# Tuning a minibinder against a DUF6997 domain

The target is a bacterial DUF6997 domain-containing protein, and the sequence used may be just one domain of it. The site consists mostly of strands, including the exposed edges near both ends of the chain, with a few helical and loop residues around them.

Target sequence: MIGIFEAKNGEPKDFNIYQIYHPFLYYYNSGLNFKKIICVYLVRKNESLKLWAYTFGEPLRLDSIVFLKSCEYVLVR

The starting binder, 85 residues long: GNAVKVEVIKLSGGDFMLVFILRDDDEEEEEEEELRRLRRRRVTFITINGQPRVRLPPIPEVKKLKATSVTDVAAEFLRNLAKSQ

Modelled complex:
Amino acid sequence: MIGIFEAKNGEPKDFNIYQIYHPFLYYYNSGLNFKKIICVYLVRKNESLKLWAYTFGEPLRLDSIVFLKSCEYVLVR
Amino acid sequence: GNAVKVEVIKLSGGDFMLVFILRDDDEEEEEEEELRRLRRRRVTFITINGQPRVRLPPIPEVKKLKATSVTDVAAEFLRNLAKSQ
């Protein structure tokens, strides 16, 4: 399994799907034969990190994107 | 245990891409069945000038984590995702 993280600062409400699809295709075509390729969109604002995980069920179709999981982490002492 | 490979790719404009490779040699091919059970979590598309965008849904799950870096958070997230089998 490989996790590919796209990290941003701020509070975006959406993202261009190509920001995760291009890295997905790069590793899909890498010849390393990963069993699972997980694309994670990560947003940081202050002590908050929000993560959304996606994969593509049919690698050659952009609209095969599947939402897997999300979580917000608040960093504490 | 599991082997983890971490690569950090820095993007222009202050953005960066983290690459984590989590390998489990005992992992079976149950991915299709797992995806079918997760399929109810839909992705909302928005199209602007022919460019497809994905709307970020609200996040119901909030966790406090004692960590000092984004890399630690990313590793924790992937570990939990892998355990949800």

Every structure here is a prediction, and every outcome is computed from those structures, with nothing measured. Each mutant is compared with the parent sequence, the best design so far. We refer to binder residues by position, so labels such as F5 always mean target residues.

## 1. Positions 38, 54 and 56

We begin with L to A at position 38, V to M at position 54 and L to Q at position 56. The mutant scores below the parent sequence. The loop leucine at 56 lies against F15, Y41 and W52. Glutamine keeps these neighbours but loses P12 and K13, backbone hydrogen bond included, and probably suits the aromatic surface less well. Methionine keeps the contacts at 54, while position 38 trades L68 for V66.

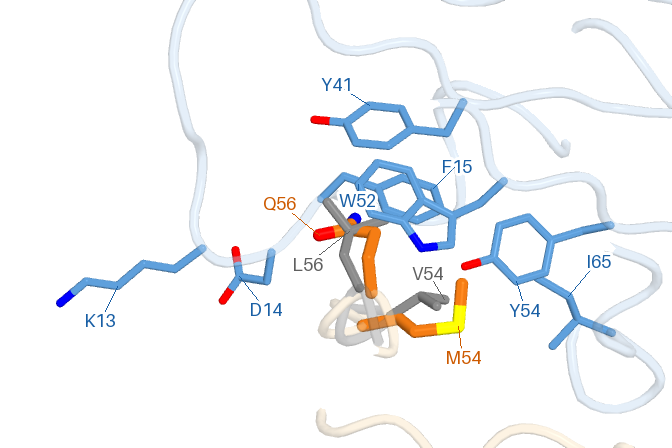
L to Q at position 56 and V to M at position 54 beside F15, Y41, W52 and Y54, with old side chains gray, new ones orange and target residues blue. Dashes in these pictures mark polar contacts in a single prediction; the description keeps to bonds found in a majority of the models.

## 2. Positions 38, 61 and 62

With L to Q at position 38, E to L at position 61 and V to L at position 62, computed binding goes down. Glutamine adds T55 and V66, but strand positions 61 and 62 let go of C71 and E72, and position 63 loses its backbone bond to V74. Weaker strand pairing is the likely cost.

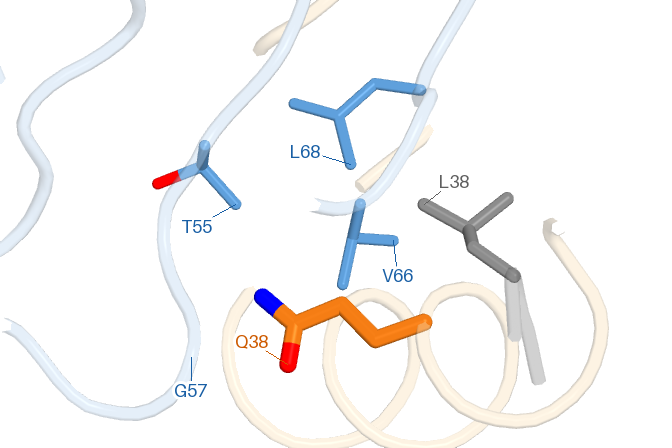
L to Q at position 38, with T55, V66 and L68.

## 3. Positions 35, 51 and 64

Next come L to S at position 35, Q to Y at position 51 and K to V at position 64. The mutant ranks about level. Position 35 gives up only a faint touch on L68, tyrosine exchanges a hydrogen bond to N16 for contact with Y18, and valine meets V76 as lysine does.

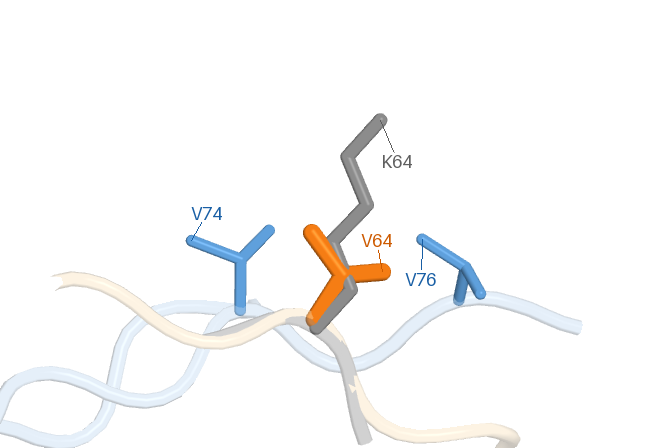
K to V at position 64, with V74 and V76.

## 4. Positions 17, 27 and 53

Combining M to R at position 17, E to N at position 27 and R to H at position 53 is predicted to strengthen binding. Arginine at strand position 17 still lies against I4 and P23, and now forms a salt bridge with E6. Histidine replaces a salt bridge to D14 with hydrogen bonds to D14 and the backbone of F15 and N16. These gains plausibly outweigh the salt bridge to K36 lost at 27. All three mutations enter the parent sequence.

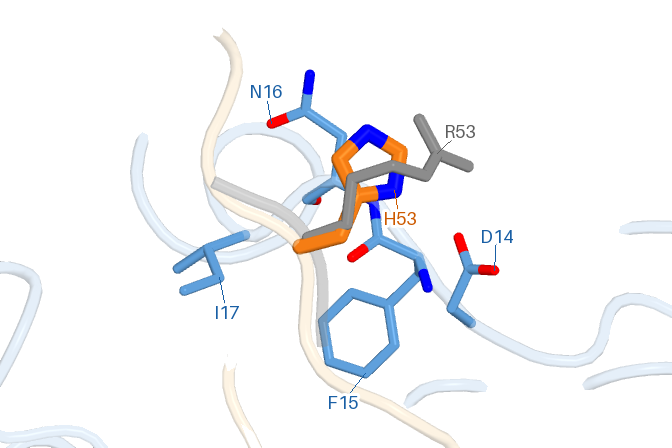
R to H at position 53, with D14, F15 and N16.

## 5. Positions 16, 55 and 84

F to V at position 16, R to V at position 55 and S to G at position 84 leave computed binding essentially unchanged. Valine at 16 no longer leans on A7 but keeps the backbone bond, which may be what matters. The other two positions only graze the target, so we keep the parent sequence.

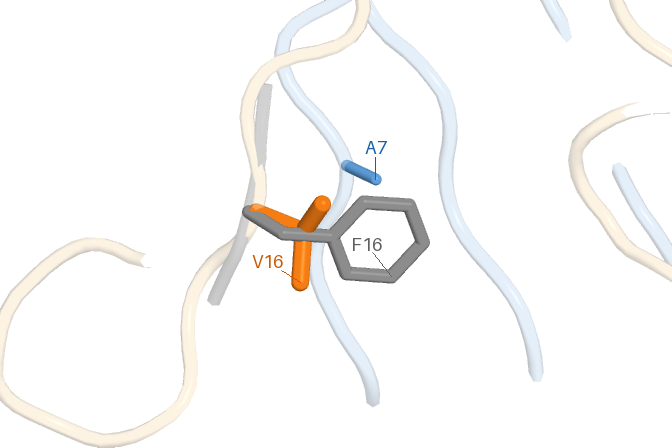
F to V at position 16, with A7.

## 6. Positions 35, 54 and 67

This mutant carries L to F at position 35, V to L at position 54 and A to Q at position 67, and scores about the same. Leucine reproduces valine's contacts with F15, I17, Y54 and I65. Phenylalanine exchanges M1 for I38 and L68, and position 67 gains L75 and a backbone bond to V76, without a net benefit.

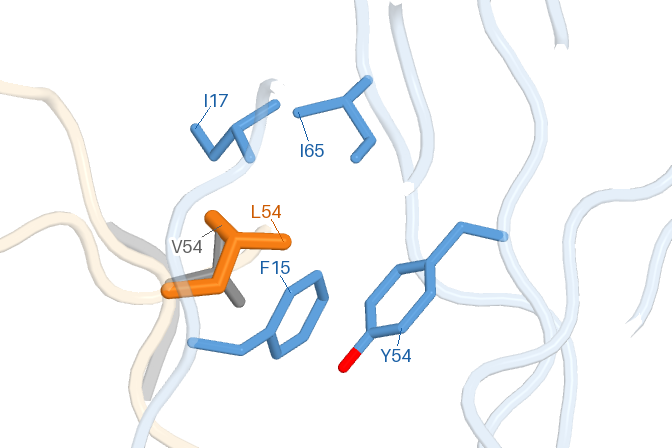
V to L at position 54, with F15, I17, Y54 and I65.

## 7. Positions 53, 54 and 59

Now we take H to P at position 53, V to P at position 54 and I to P at position 59. The mutant ranks far worse. Its placement on the target is too uncertain for us to read contacts. Proline lacks an amide hydrogen, so it probably disrupts the strand pairing between position 54 and F15. It also removes the isoleucine nestled among K50, W52 and E72.

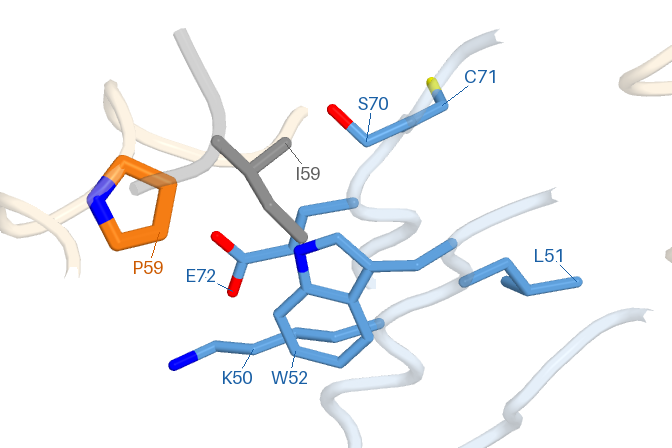
I to P at position 59, laid onto the earlier design's pose, with K50, W52, C71 and E72.

## 8. Positions 53, 56 and 78

H to L at position 53, L to E at position 56 and L to I at position 78 are predicted to diminish binding sharply. Position 53 loses its hydrogen bonds. Glutamate at 56 loses P12 through D14 and puts a charge against aromatic rings, probably at a cost in desolvation. Isoleucine keeps F5 and adds M1.

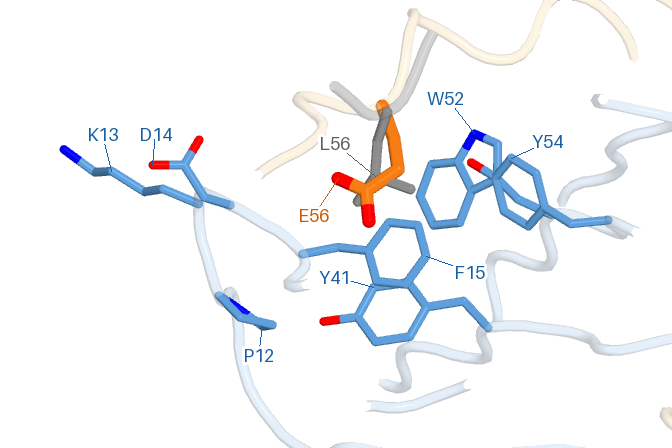
L to E at position 56, with K13, F15, Y41 and W52.

## 9. Positions 55, 56 and 57

Computed binding goes down with R to Y at position 55, L to V at position 56 and P to L at position 57. Valine keeps the backbone bond to K13 but misses P12 and D14, suggesting that size matters here as well as hydrophobicity. Position 57 still hydrogen-bonds to W52 but no longer rests against it or F67. Position 55 stays peripheral.

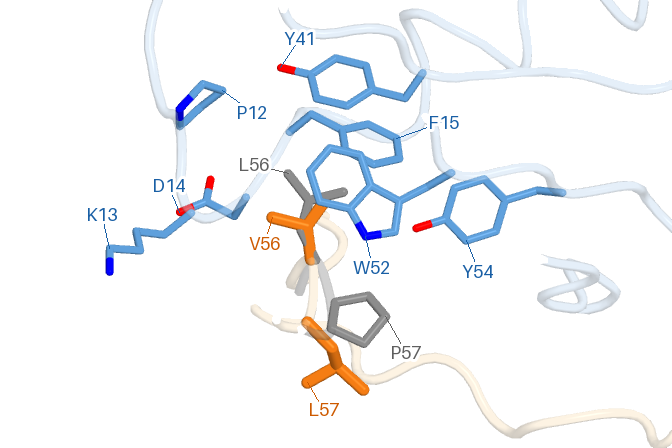
L to V at position 56 and P to L at position 57, with P12, F15, Y41 and W52.

## 10. Positions 22, 45 and 64

With L to F at position 22, F to I at position 45 and K to P at position 64, the mutant scores far below the parent sequence. Position 22 holds on to M1, but isoleucine only brushes the I17, D63 and I65 patch that phenylalanine covers. Proline meets E72 and V74 instead of V76, suggesting that its strand has slipped.

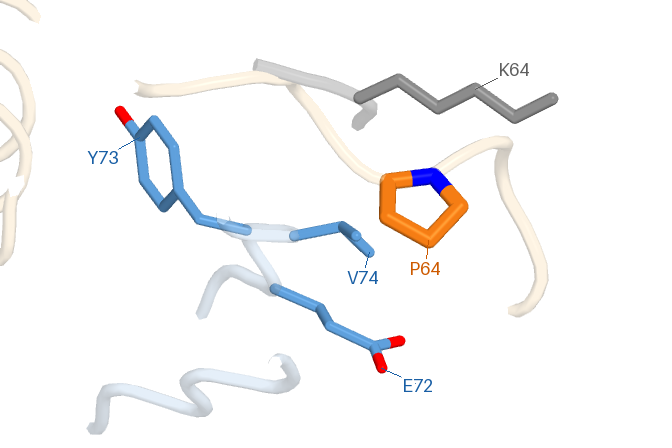
K to P at position 64, with E72, Y73 and V74, and the old binder laid onto the new pose.

## 11. Positions 32, 73 and 78

E to S at position 32, V to L at position 73 and L to V at position 78 are predicted to weaken binding greatly. Serine loses K35. On the second helix, leucine adds L51 and valine still reaches F5. The helix may fit less snugly, but these contacts do not explain so large a drop.

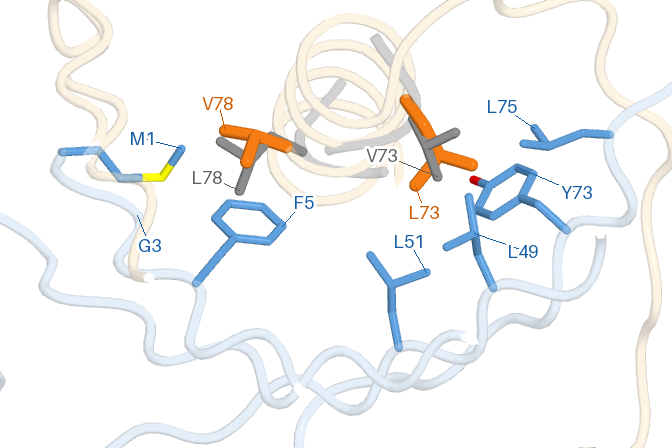
V to L at position 73 and L to V at position 78, with F5, L49, L51 and Y73.

## 12. Positions 52, 58 and 78

Here we have P to N at position 52, P to N at position 58 and L to Y at position 78. The mutant ranks worse. Asparagine at 52 keeps the backbone bond to I17 but loses Y18 and L62, nonpolar contacts that likely suit proline's ring. Position 58 stays clear of the target, while tyrosine adds M1 and G3.

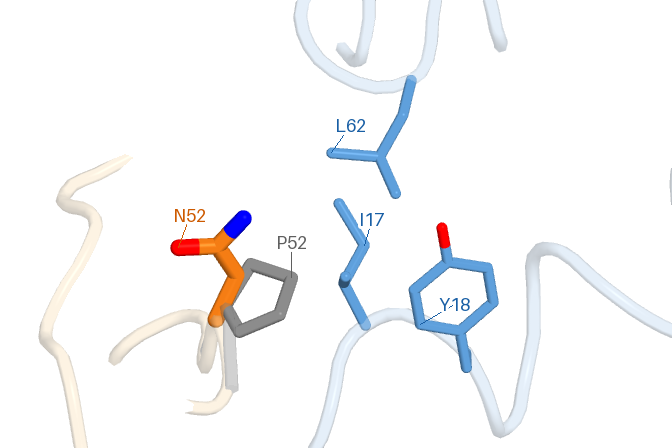
P to N at position 52, with I17, Y18 and L62.

## 13. Positions 18, 22 and 66

L to I at position 18, L to Y at position 22 and K to R at position 66 are predicted to boost binding. Arginine adds a hydrogen bond to the backbone of R77. Positions 18 and 22 keep their backbone bonds to F5 and M1, though isoleucine loses side-chain contact with F5. Isoleucine and tyrosine both favor strands, which may help, but we cannot separate the three effects. This mutant becomes the parent sequence.

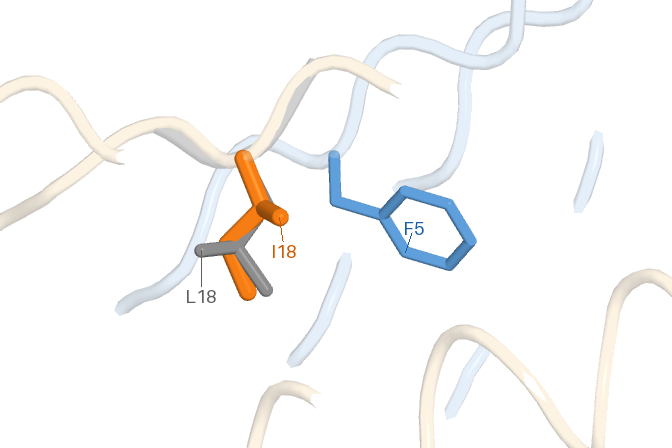
L to I at position 18, with F5.

## 14. Positions 39, 45 and 65

The mutant with R to D at position 39, F to M at position 45 and L to N at position 65 ranks far worse. Methionine makes only glancing contact where phenylalanine sits firmly. Position 65 pairs with E72 and V74 instead of V74 and V76, so the strand seems to slip. Position 39 has little contact to lose.

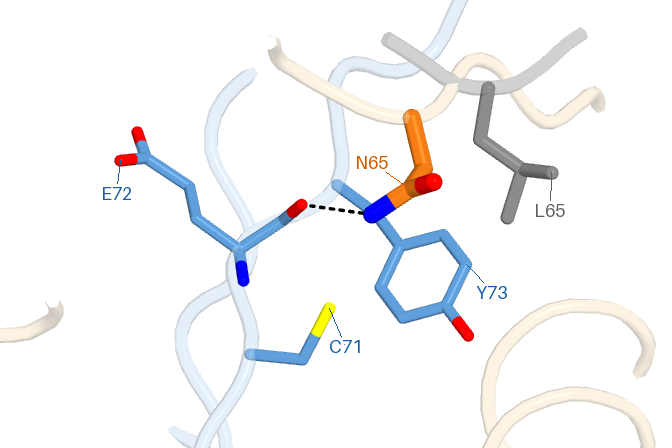
L to N at position 65, with C71, E72 and Y73, and the old binder laid onto the new pose.

## 15. Positions 20, 63 and 75

Computed binding holds steady with F to L at position 20, K to R at position 63 and A to V at position 75. Leucine still covers F5, arginine preserves the pairing with E72 and V74, and position 75 stays off the target.

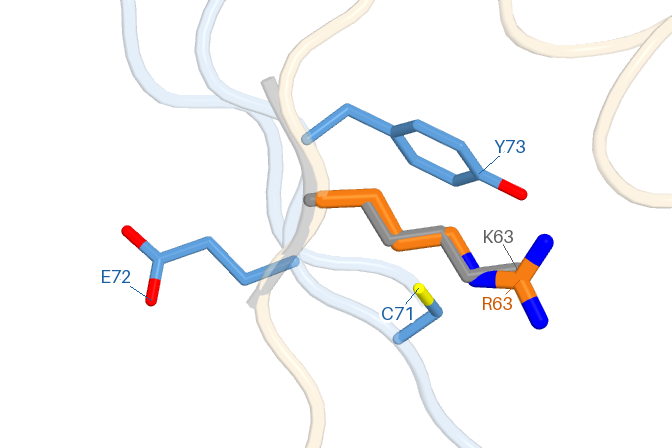
K to R at position 63, with C71, E72 and Y73.

## 16. Positions 15, 45 and 54

D to T at position 15, F to N at position 45 and V to L at position 54 together score below the parent sequence. Threonine loses the salt bridge to K8, and the small, polar asparagine only skims I17. These are the likelier causes, since leucine at 54 keeps its contacts and appears tolerated in mutant 6.

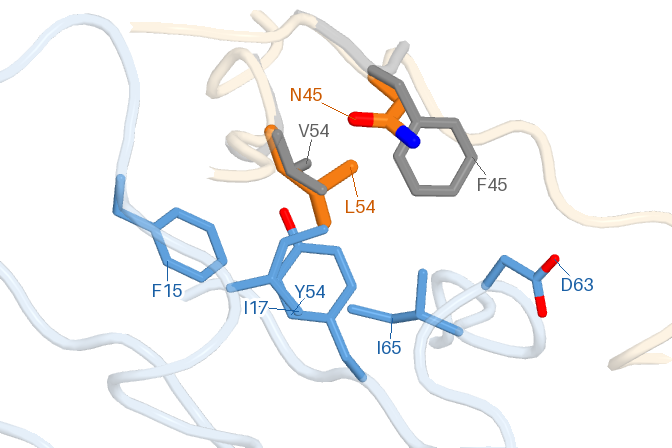
V to L at position 54 and F to N at position 45, with F15, I17, Y54 and I65.

## 17. Positions 20, 64 and 65

With F to K at position 20, K to Q at position 64 and L to Q at position 65, computed binding goes down steeply. Both glutamines shift from V76 toward E72, and positions 61 and 62 lose their hold, again suggesting a slipped strand. Lysine keeps the contacts at 20 but brings a charge near F5.

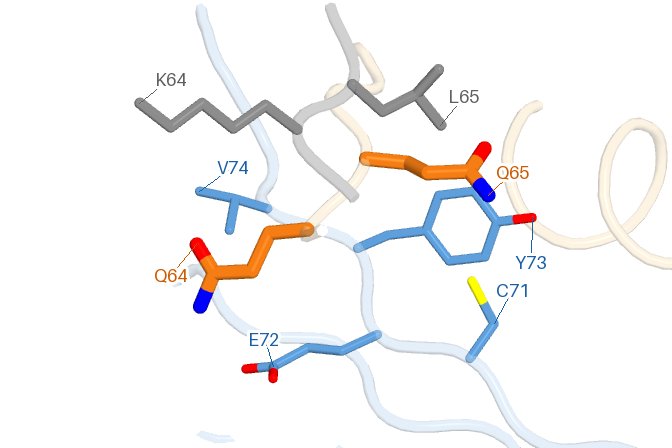
L to Q at position 65 and K to Q at position 64, with E72, Y73 and V74, and the old binder laid onto the new pose.

## 18. Positions 16, 20 and 76

F to L at position 16, F to M at position 20 and E to W at position 76 make no clear difference to the ranking. Position 16 again keeps just its backbone bond to A7, methionine covers F5, and tryptophan meets Y73 as glutamate does.

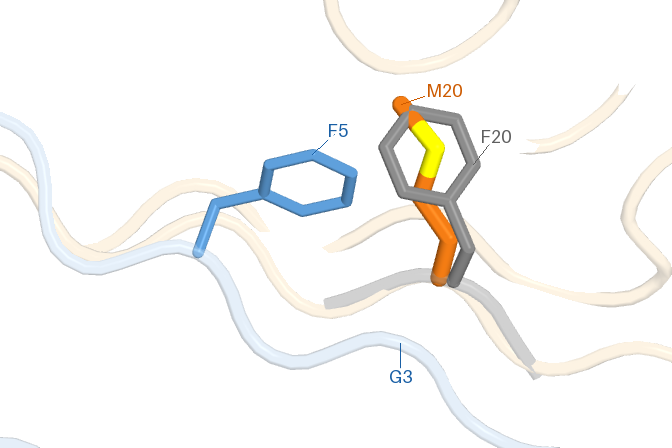
F to M at position 20, with G3 and F5.

## What this target wants

The best design is mutant 13, which also carries the mutations of mutant 4. It ranks far better than the start, with a confidently predicted interface.

Final sequence: GNAVKVEVIKLSGGDFRIVFIYRDDDNEEEEEEELRRLRRRRVTFITINGQPHVRLPPIPEVKKLRATSVTDVAAEFLRNLAKSQ

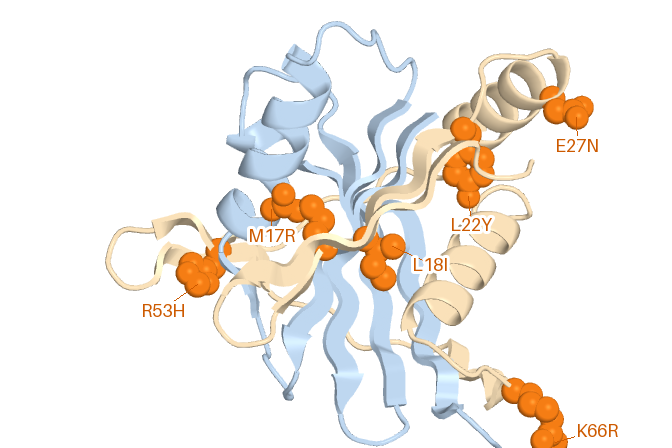
The whole final complex, with the target pale blue, the binder pale orange and side chains that differ from the start as orange spheres.

The predictions favor three stretches of backbone pairing: positions 16 to 22 along A7 to M1, 52 to 56 along I17 to K13, and 61 to 65 along E72 to V76. Because the mutations come in groups, individual preferences remain inferences.

Among nonpolar side chains, the predictions favor phenylalanine at 45, proline at 52, and leucine at 56, 65 and 78. Position 20 accepts phenylalanine, leucine or methionine, and 54 accepts valine or leucine. The phenylalanine at 77 makes broad contact but is never varied. On the polar side, the favored designs have aspartate at 15 facing K8, arginine at 17 facing E6, histidine at 53 and arginine at 66.

The predictions argue against new prolines in the paired strands, polar residues at 56 or 65, and smaller side chains at 45 or 56. Added contacts at the rim seem to bring little, so keep the strands in register and the nonpolar patches covered.